The target is an RNase H type-1 domain-containing protein from the Microgenomates group.

Target sequence, possibly a single domain: MPERGQVTTKPFTFRIHTDGGARGNPGPAAIGVIISGSGSQTNPGLQVRVRHSAFIGETTNNVAEYTAVREALYRFKEILSEKKLDPESVRVVFFLDSTLVVNQLNGTFKVKDPVLRELLFSIRTLEEGVGGISYTYVPRESNREADQLVNLALDKALYT

Starting nanobody, numbered sequentially along the chain: QVQLQESGGGLVQPGGSLRLSCIASGRTSDIYIMGWFRQVPGKERTFVSGIAWKLDSTYYVNSVKGRFTISRDRAKNTVYLQMNSLKPEDTAVYYCAAFTPGRVFNYWGQGTQVTVSS

Structure prediction before any mutation:
Amino acid sequence: MPERGQVTTKPFTFRIHTDGGARGNPGPAAIGVIISGSGSQTNPGLQVRVRHSAFIGETTNNVAEYTAVREALYRFKEILSEKKLDPESVRVVFFLDSTLVVNQLNGTFKVKDPVLRELLFSIRTLEEGVGGISYTYVPRESNREADQLVNLALDKALYT
Amino acid sequence: QVQLQESGGGLVQPGGSLRLSCIASGRTSDIYIMGWFRQVPGKERTFVSGIAWKLDSTYYVNSVKGRFTISRDRAKNTVYLQMNSLKPEDTAVYYCAAFTPGRVFNYWGQGTQVTVSS
């Protein structure tokens, strides 16, 4: 039996899968982003499904991973504006297949690499005003669609 | 290709104010984040404040919160940093930076000197 008078509306939750990778470290690199969100009790008809990939030039695997998060956050905030969603009322769970990057994004590990620090500051700028953001590790097997987007972008850039 | 030009630096007494400006030119339609960094000689460049260009989302490092305000005028392709209650530890060269989609590295201005001393 639901508790009477204590119905708490859950915030709209987005799930974002990102992957970034290079062929070589450094080498040609690309990103893959999948943004999903579906209606809550307060927004039951709202559906969001976005797939994005891009070749990002020559860089390292870790730089590609951070770049994927930054691009995902920017697109996510564009979606919020387009859908007229208040960022303070929204939660985002990011899924990455890199434990190191997850711990750095959560602030558990210090970031010393200057390029990664610049990317991190851009990520922090984009995080502001969002009701909740968390970064979560998933095994590569649970990140296959984002990984496939990375490979498609690399294949297109290298063989076309 | 984005070119950035800072201005508004100078010498000011503690407690004073300065307003920095950064004008962007070139392919500015692609900019989605602009920010301010600062560098003391012999130390690494550090982040001060950032703004998401089209989204009006802002971020500040703790040491400047409440004293500094970042803003932008999209019609003039200009970002501003209003610096109030300046302290000697704010003395540095201030750099404007811009981030564009699909680029790993950002664009940098030439810097403007801010000196806070009696």

All structures and binding effects here are computational predictions, not measurements.

The first edit is Y to E at position 32 in CDR1, where tyrosine hydrogen-bonds to target R70 and E71 and rests against Y74. Given this edit, the variant is expected to bind about as well as the start. Glutamate forms a salt bridge with R70 but sits near the negative E71, so attraction and repulsion may cancel. Tyrosine stays.

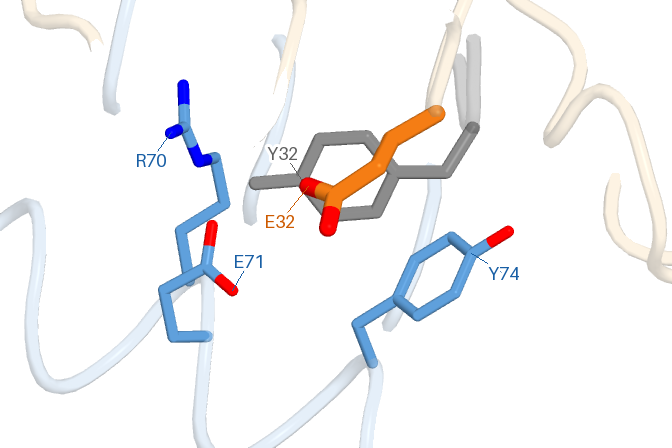
Y to E at position 32 beside R70, E71 and Y74, with the old side chain gray, the new one orange and target residues blue. Only one of the repeated predictions is pictured each time, with dashes for its possible hydrogen bonds; only those that persist from model to model count as bonds in the text.

Next come L to F at position 55 in CDR2 and T to V at position 100 in CDR3. The leucine contacts target Y74 and K77, while the threonine grazes R70. What the pair does is boost predicted binding. The larger ring also reaches E78 and L126, and binder K54 gains a salt bridge with E78. Broader packing may explain the gain, though valine, still only lightly engaged, could contribute. Both edits are kept.

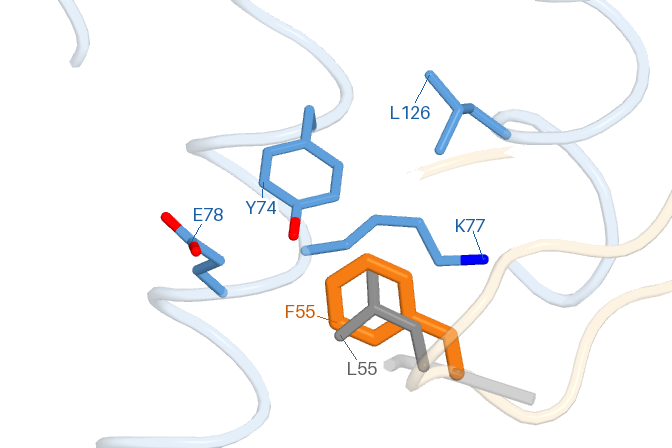
L to F at position 55, with target Y74, K77, E78 and L126.

F to L at position 55 removes that ring, while N to D at position 106 replaces a CDR3 hydrogen bond partner of target E118. The predicted verdict on binding: much worse. Leucine loses E78 and L126, and binder K54 loses its salt bridge. Aspartate pairs with target R70 but puts negative charge near E118, a plausible penalty. Neither edit is adopted.

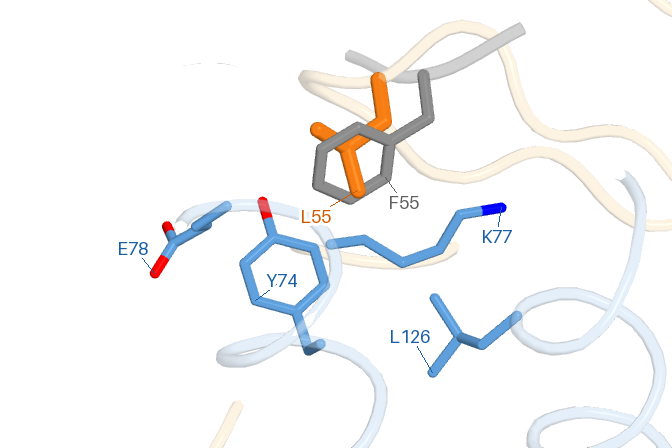
F to L at position 55, with target Y74, K77, E78 and L126.

This variant combines Y to F at position 59, F to R at position 99 and V to L at position 104. The CDR2 tyrosine lies against target F121, R124, T125 and E128. In CDR3, the phenylalanine touches S122 and the valine meets I56, T59 and V63. Given these edits, binding is expected to fall far short of the best design so far. The binder cannot be placed reliably, leaving the cause unclear, and the variant is dropped.

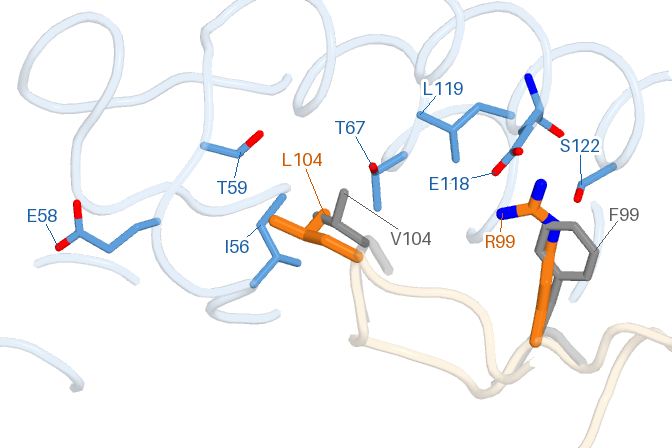
V to L at position 104 and F to R at position 99, with target residues including I56, T59, E118 and S122.

F to E at position 55 changes the ring beside target Y74, and V to F at position 104 enlarges the residue on target I56, T59 and V63. Together they sharply reduce predicted binding. The new phenylalanine adds E58, but glutamate holds only K77, through a salt bridge, and binder K54 loses E78. Lost packing and an acid near the E78 site are likely costs. Both edits are discarded.

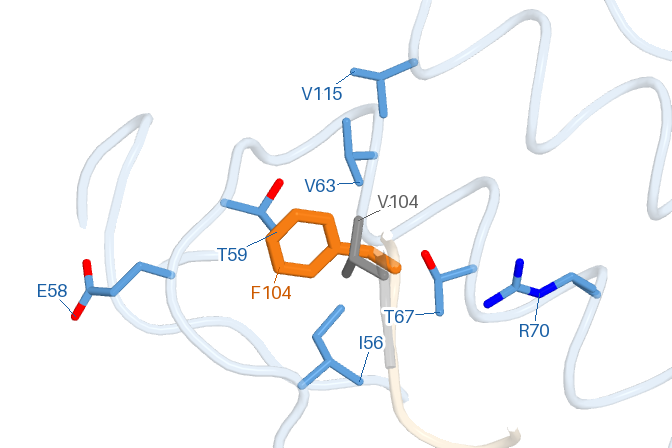
V to F at position 104, with target residues including I56, E58, T59 and V63.

S to R at position 57 accompanies Y to W at position 59. The CDR2 serine hydrogen-bonds to target K77 and the T125 backbone, and the tyrosine covers F121, R124, T125 and E128. The computed verdict: much weaker binding. No dependable arrangement of the complex emerges. Two enlarged neighbors may crowd this surface, and neither is kept.

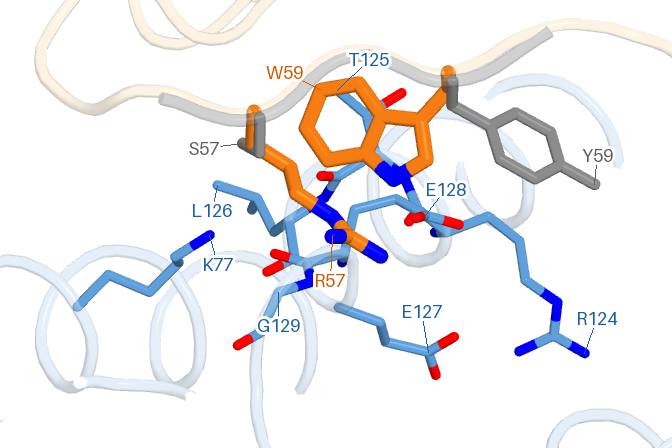
Y to W at position 59 and S to R at position 57, overlaid on the earlier pose near target K77, R124, T125 and E128.

T to S at position 58 in CDR2 and P to S at position 101 in CDR3 replace residues that only brush target E128 and E71, respectively. Given these edits, the variant is expected to surpass the best design so far. Binder S58 remains peripheral, while S101 hydrogen-bonds to E71. That bond, or a loop relaxed by losing proline, may help, though the edits are not separated. Both carry forward.

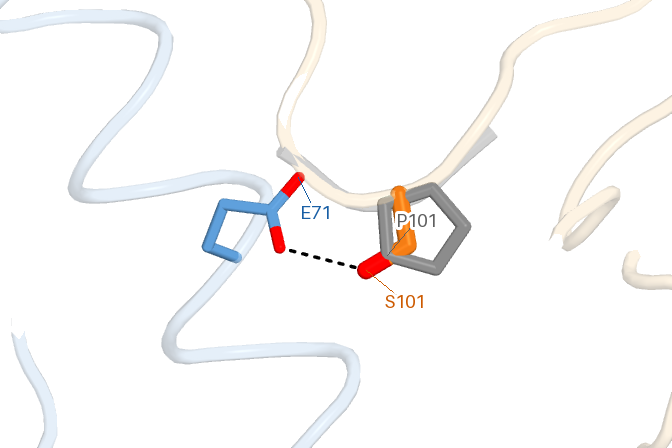
P to S at position 101, with target E71.

Y to E at position 32 returns, with the tyrosine now hydrogen-bonding to target E71 and touching Y74, but no longer engaging R70. Here the edit raises predicted binding. Glutamate again bridges to R70, touches Y74 and lies near E71. The tyrosine has less to lose in this background, which may be why the trade now pays. Glutamate is kept.

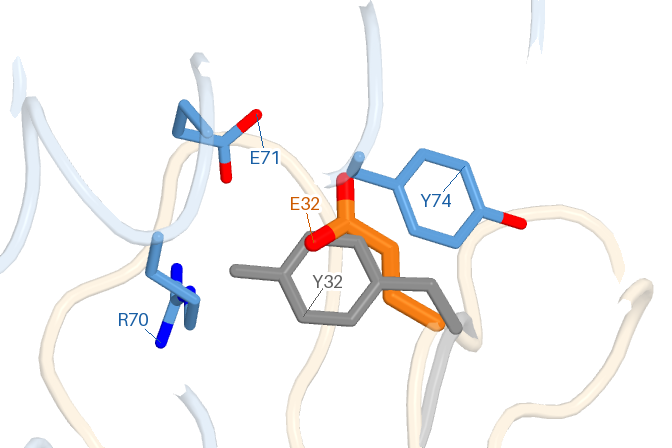
Y to E at position 32, with target R70, E71 and Y74.

Now come S to H at position 58, R to K at position 103 and V to W at position 104. The serine skims target T125 and E128, the arginine's backbone bonds to R70, and the valine contacts I56, T59 and V63. The modelled verdict: improved binding. Histidine and lysine preserve the old contacts, while tryptophan adds T67, V115 and a hydrogen bond to the E58 backbone. Fuller coverage of this largely nonpolar patch is a plausible, unisolated cause. All three are retained.

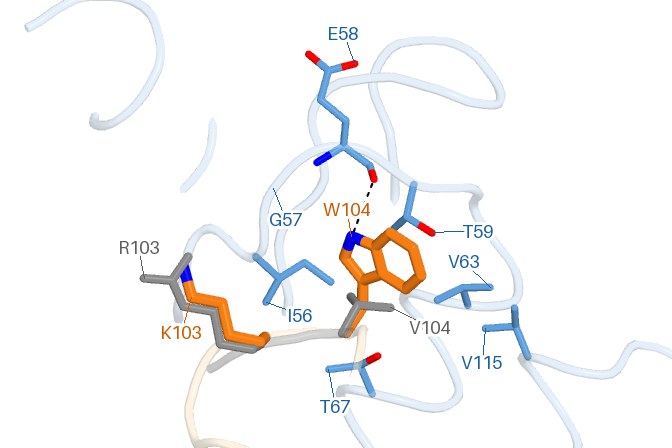
V to W at position 104 and R to K at position 103, with target residues including I56, E58, V63, T67 and V115.

CDR2 receives K to I at position 54, F to D at position 55 and Y to F at position 59. The lysine pairs with target E78, the phenylalanine contacts Y74, K77 and E78, and the tyrosine spans F121 to E128. Given these edits, binding is expected to fall far below the best design so far. The prediction settles on no trustworthy placement, perhaps because several anchors change at once. None is kept.

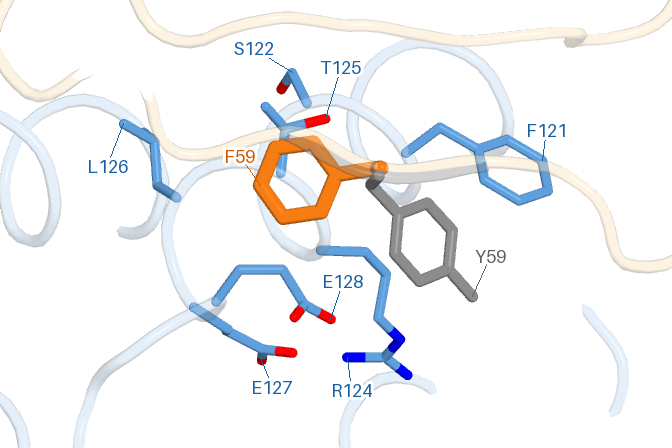
Y to F at position 59, overlaid on the earlier pose near target F121, R124, T125 and E128.

Y to D at position 59 alone removes the ring from target F121, R124, T125 and E128. What this does is greatly reduce predicted binding. The binder adopts a different pose, with aspartate pairing with target K156. A short acid presumably cannot replace the broad contact holding the original orientation, so tyrosine stays.

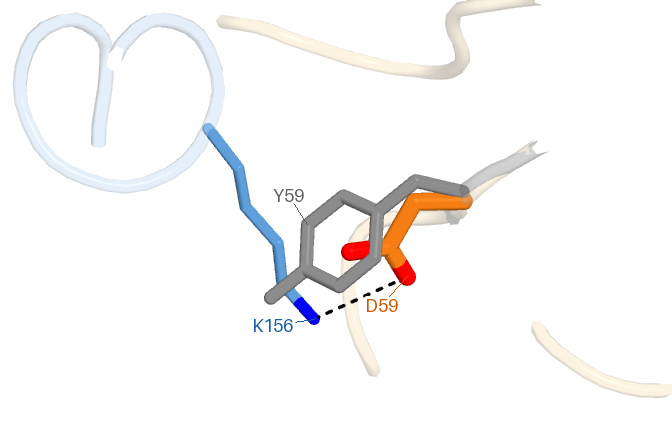
Y to D at position 59 near target K156, with the old binder overlaid on the new pose.

The next variant has F to L at position 55, Y to W at position 59 and G to A at position 102. The two rings lie beside target Y74 and F121, respectively, and the CDR3 glycine's backbone bonds to E71. The predicted verdict: weaker binding. Alanine keeps that bond, but leucine loses E78, as does binder K54, and tryptophan loses F121. New binder contacts with target R75 and F121 apparently fail to compensate. The edits are dropped.

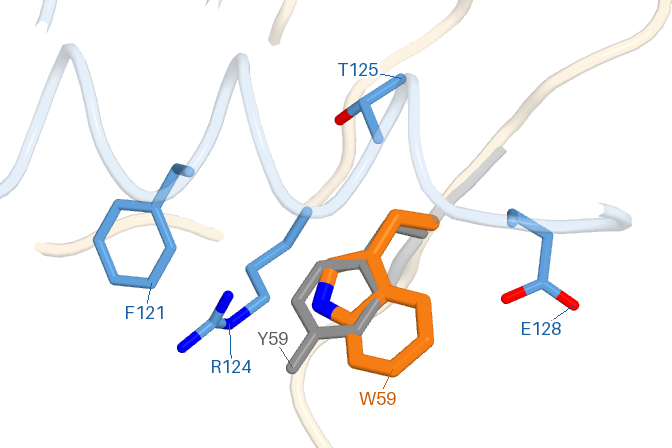
Y to W at position 59, with target F121, R124, T125 and E128.

F to L at position 55 now appears alone, replacing the ring on target Y74, K77 and E78. Given this edit, the variant is expected to roughly equal the best design so far, although leucine and binder K54 both lose E78. Those contacts seem dispensable here, suggesting that the preceding loss involves position 59 or 102. Phenylalanine remains.

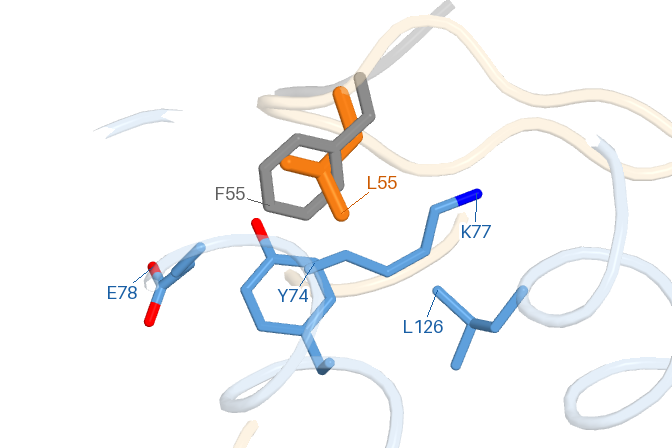
F to L at position 55, with target Y74, K77, E78 and L126.

S to D at position 57 and G to R at position 102 alter the serine bonded to target K77 and T125 and the glycine bonded to E71. They leave predicted binding about as it was. Aspartate trades the hydrogen bonds for a K77 salt bridge, perhaps an even exchange. Arginine keeps the backbone bond and reaches target A54. Neither is adopted.

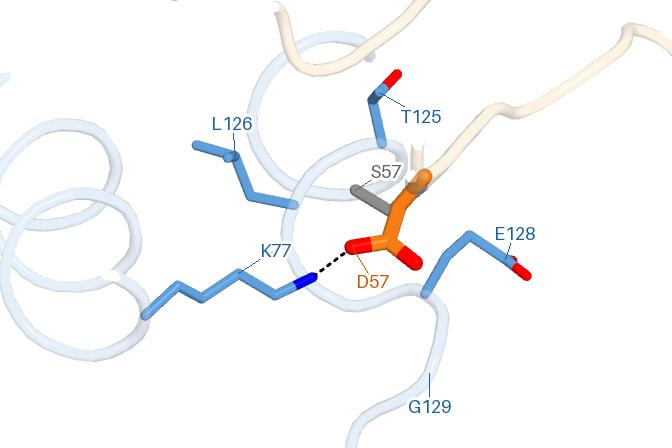
S to D at position 57, with target residues including K77, T125 and E128.

S to V at position 101 comes with N to Q at position 106. The serine now only grazes target R70 and E71, while the asparagine hydrogen-bonds to E118. The computed verdict on binding: steady. Valine stays marginal and glutamine merely brushes E118 and L119, so the lost bond seems to matter little. The design is unchanged.

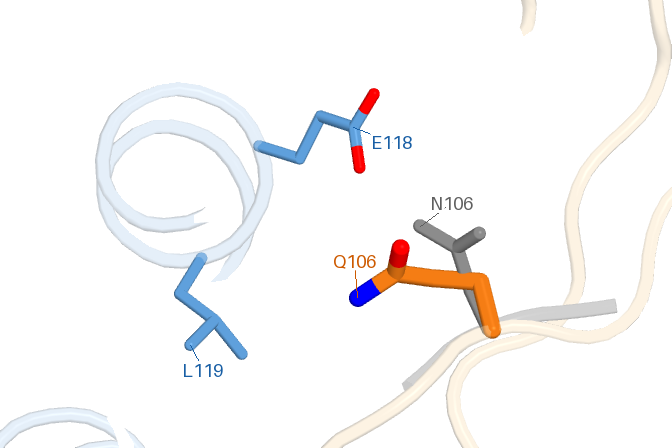
N to Q at position 106, with target E118 and L119.

S to G at position 57 removes the hydroxyl near target K77 and T125. With it come G to R at position 102 and K to R at position 103, whose backbones bond to E71 and R70. Given these edits, binding is expected to match the best design so far. Both CDR3 backbone bonds survive, and binder D56 gains one to K77, possibly offsetting the serine's lost bonds. None carries forward.

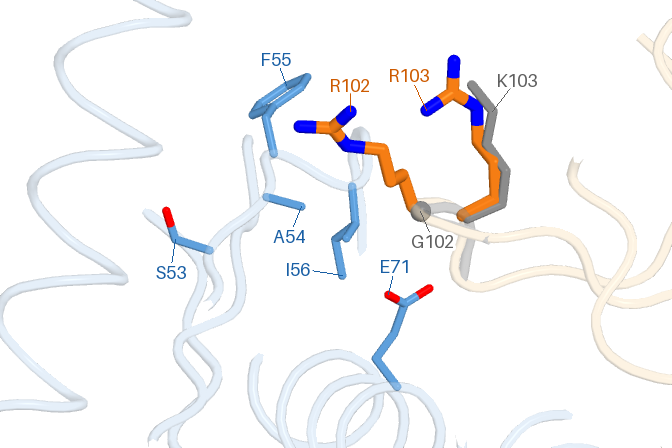
G to R at position 102 and K to R at position 103, with target residues including A54, I56 and E71.

S to K at position 57 replaces the serine that bonds to target K77 and T125 and touches E128. This leaves predicted binding essentially unchanged. Lysine retains only E128, while binder I33 gains T125, again suggesting that the serine's hydrogen bonds are dispensable. The edit is not kept.

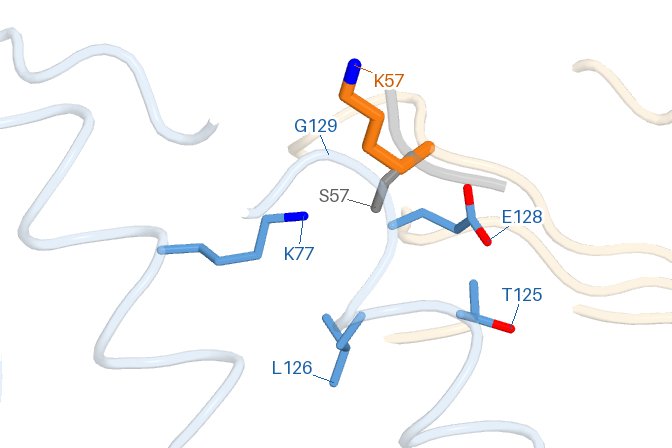
S to K at position 57, with target residues including K77, T125 and E128.

The best design overall carries E32, F55, H58, V100, S101, K103 and W104. Its interface is confidently modelled, and it is predicted to bind far better than the start.

Final sequence: QVQLQESGGGLVQPGGSLRLSCIASGRTSDIEIMGWFRQVPGKERTFVSGIAWKFDSHYYVNSVKGRFTISRDRAKNTVYLQMNSLKPEDTAVYYCAAFVSGKWFNYWGQGTQVTVSS

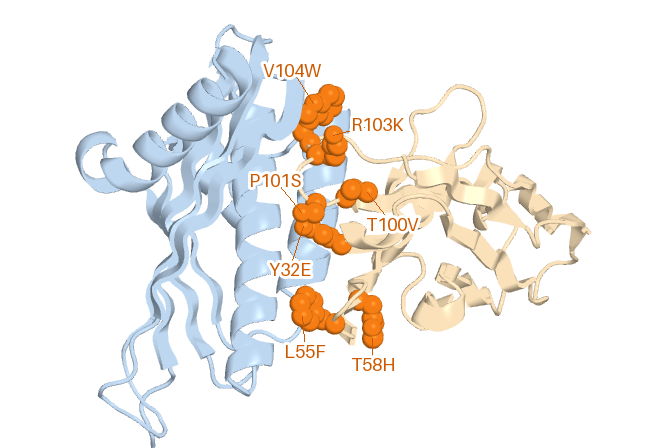
The final complex, with the target pale blue, the binder pale orange and side chains that differ from the start as orange spheres.

For this target, the predictions favor tyrosine at binder position 59, against target F121, R124, T125 and E128. Every variant replacing it fares worse, though only aspartate is tried alone. They also favor a hydrophobic F or L at position 55 beside target Y74 and K77, and the design with tryptophan at position 104 across target I56, V63 and V115. Glutamate at position 32, facing target R70, helps in a suitable background.

Backbone bonds from binder positions 102 and 103 hold target E71 and R70 with varied side chains, and position 57 is also tolerant. The predictions argue against an acid at position 59 and, less directly, against acids at positions 55 and 106, near the target's own E78 and E118.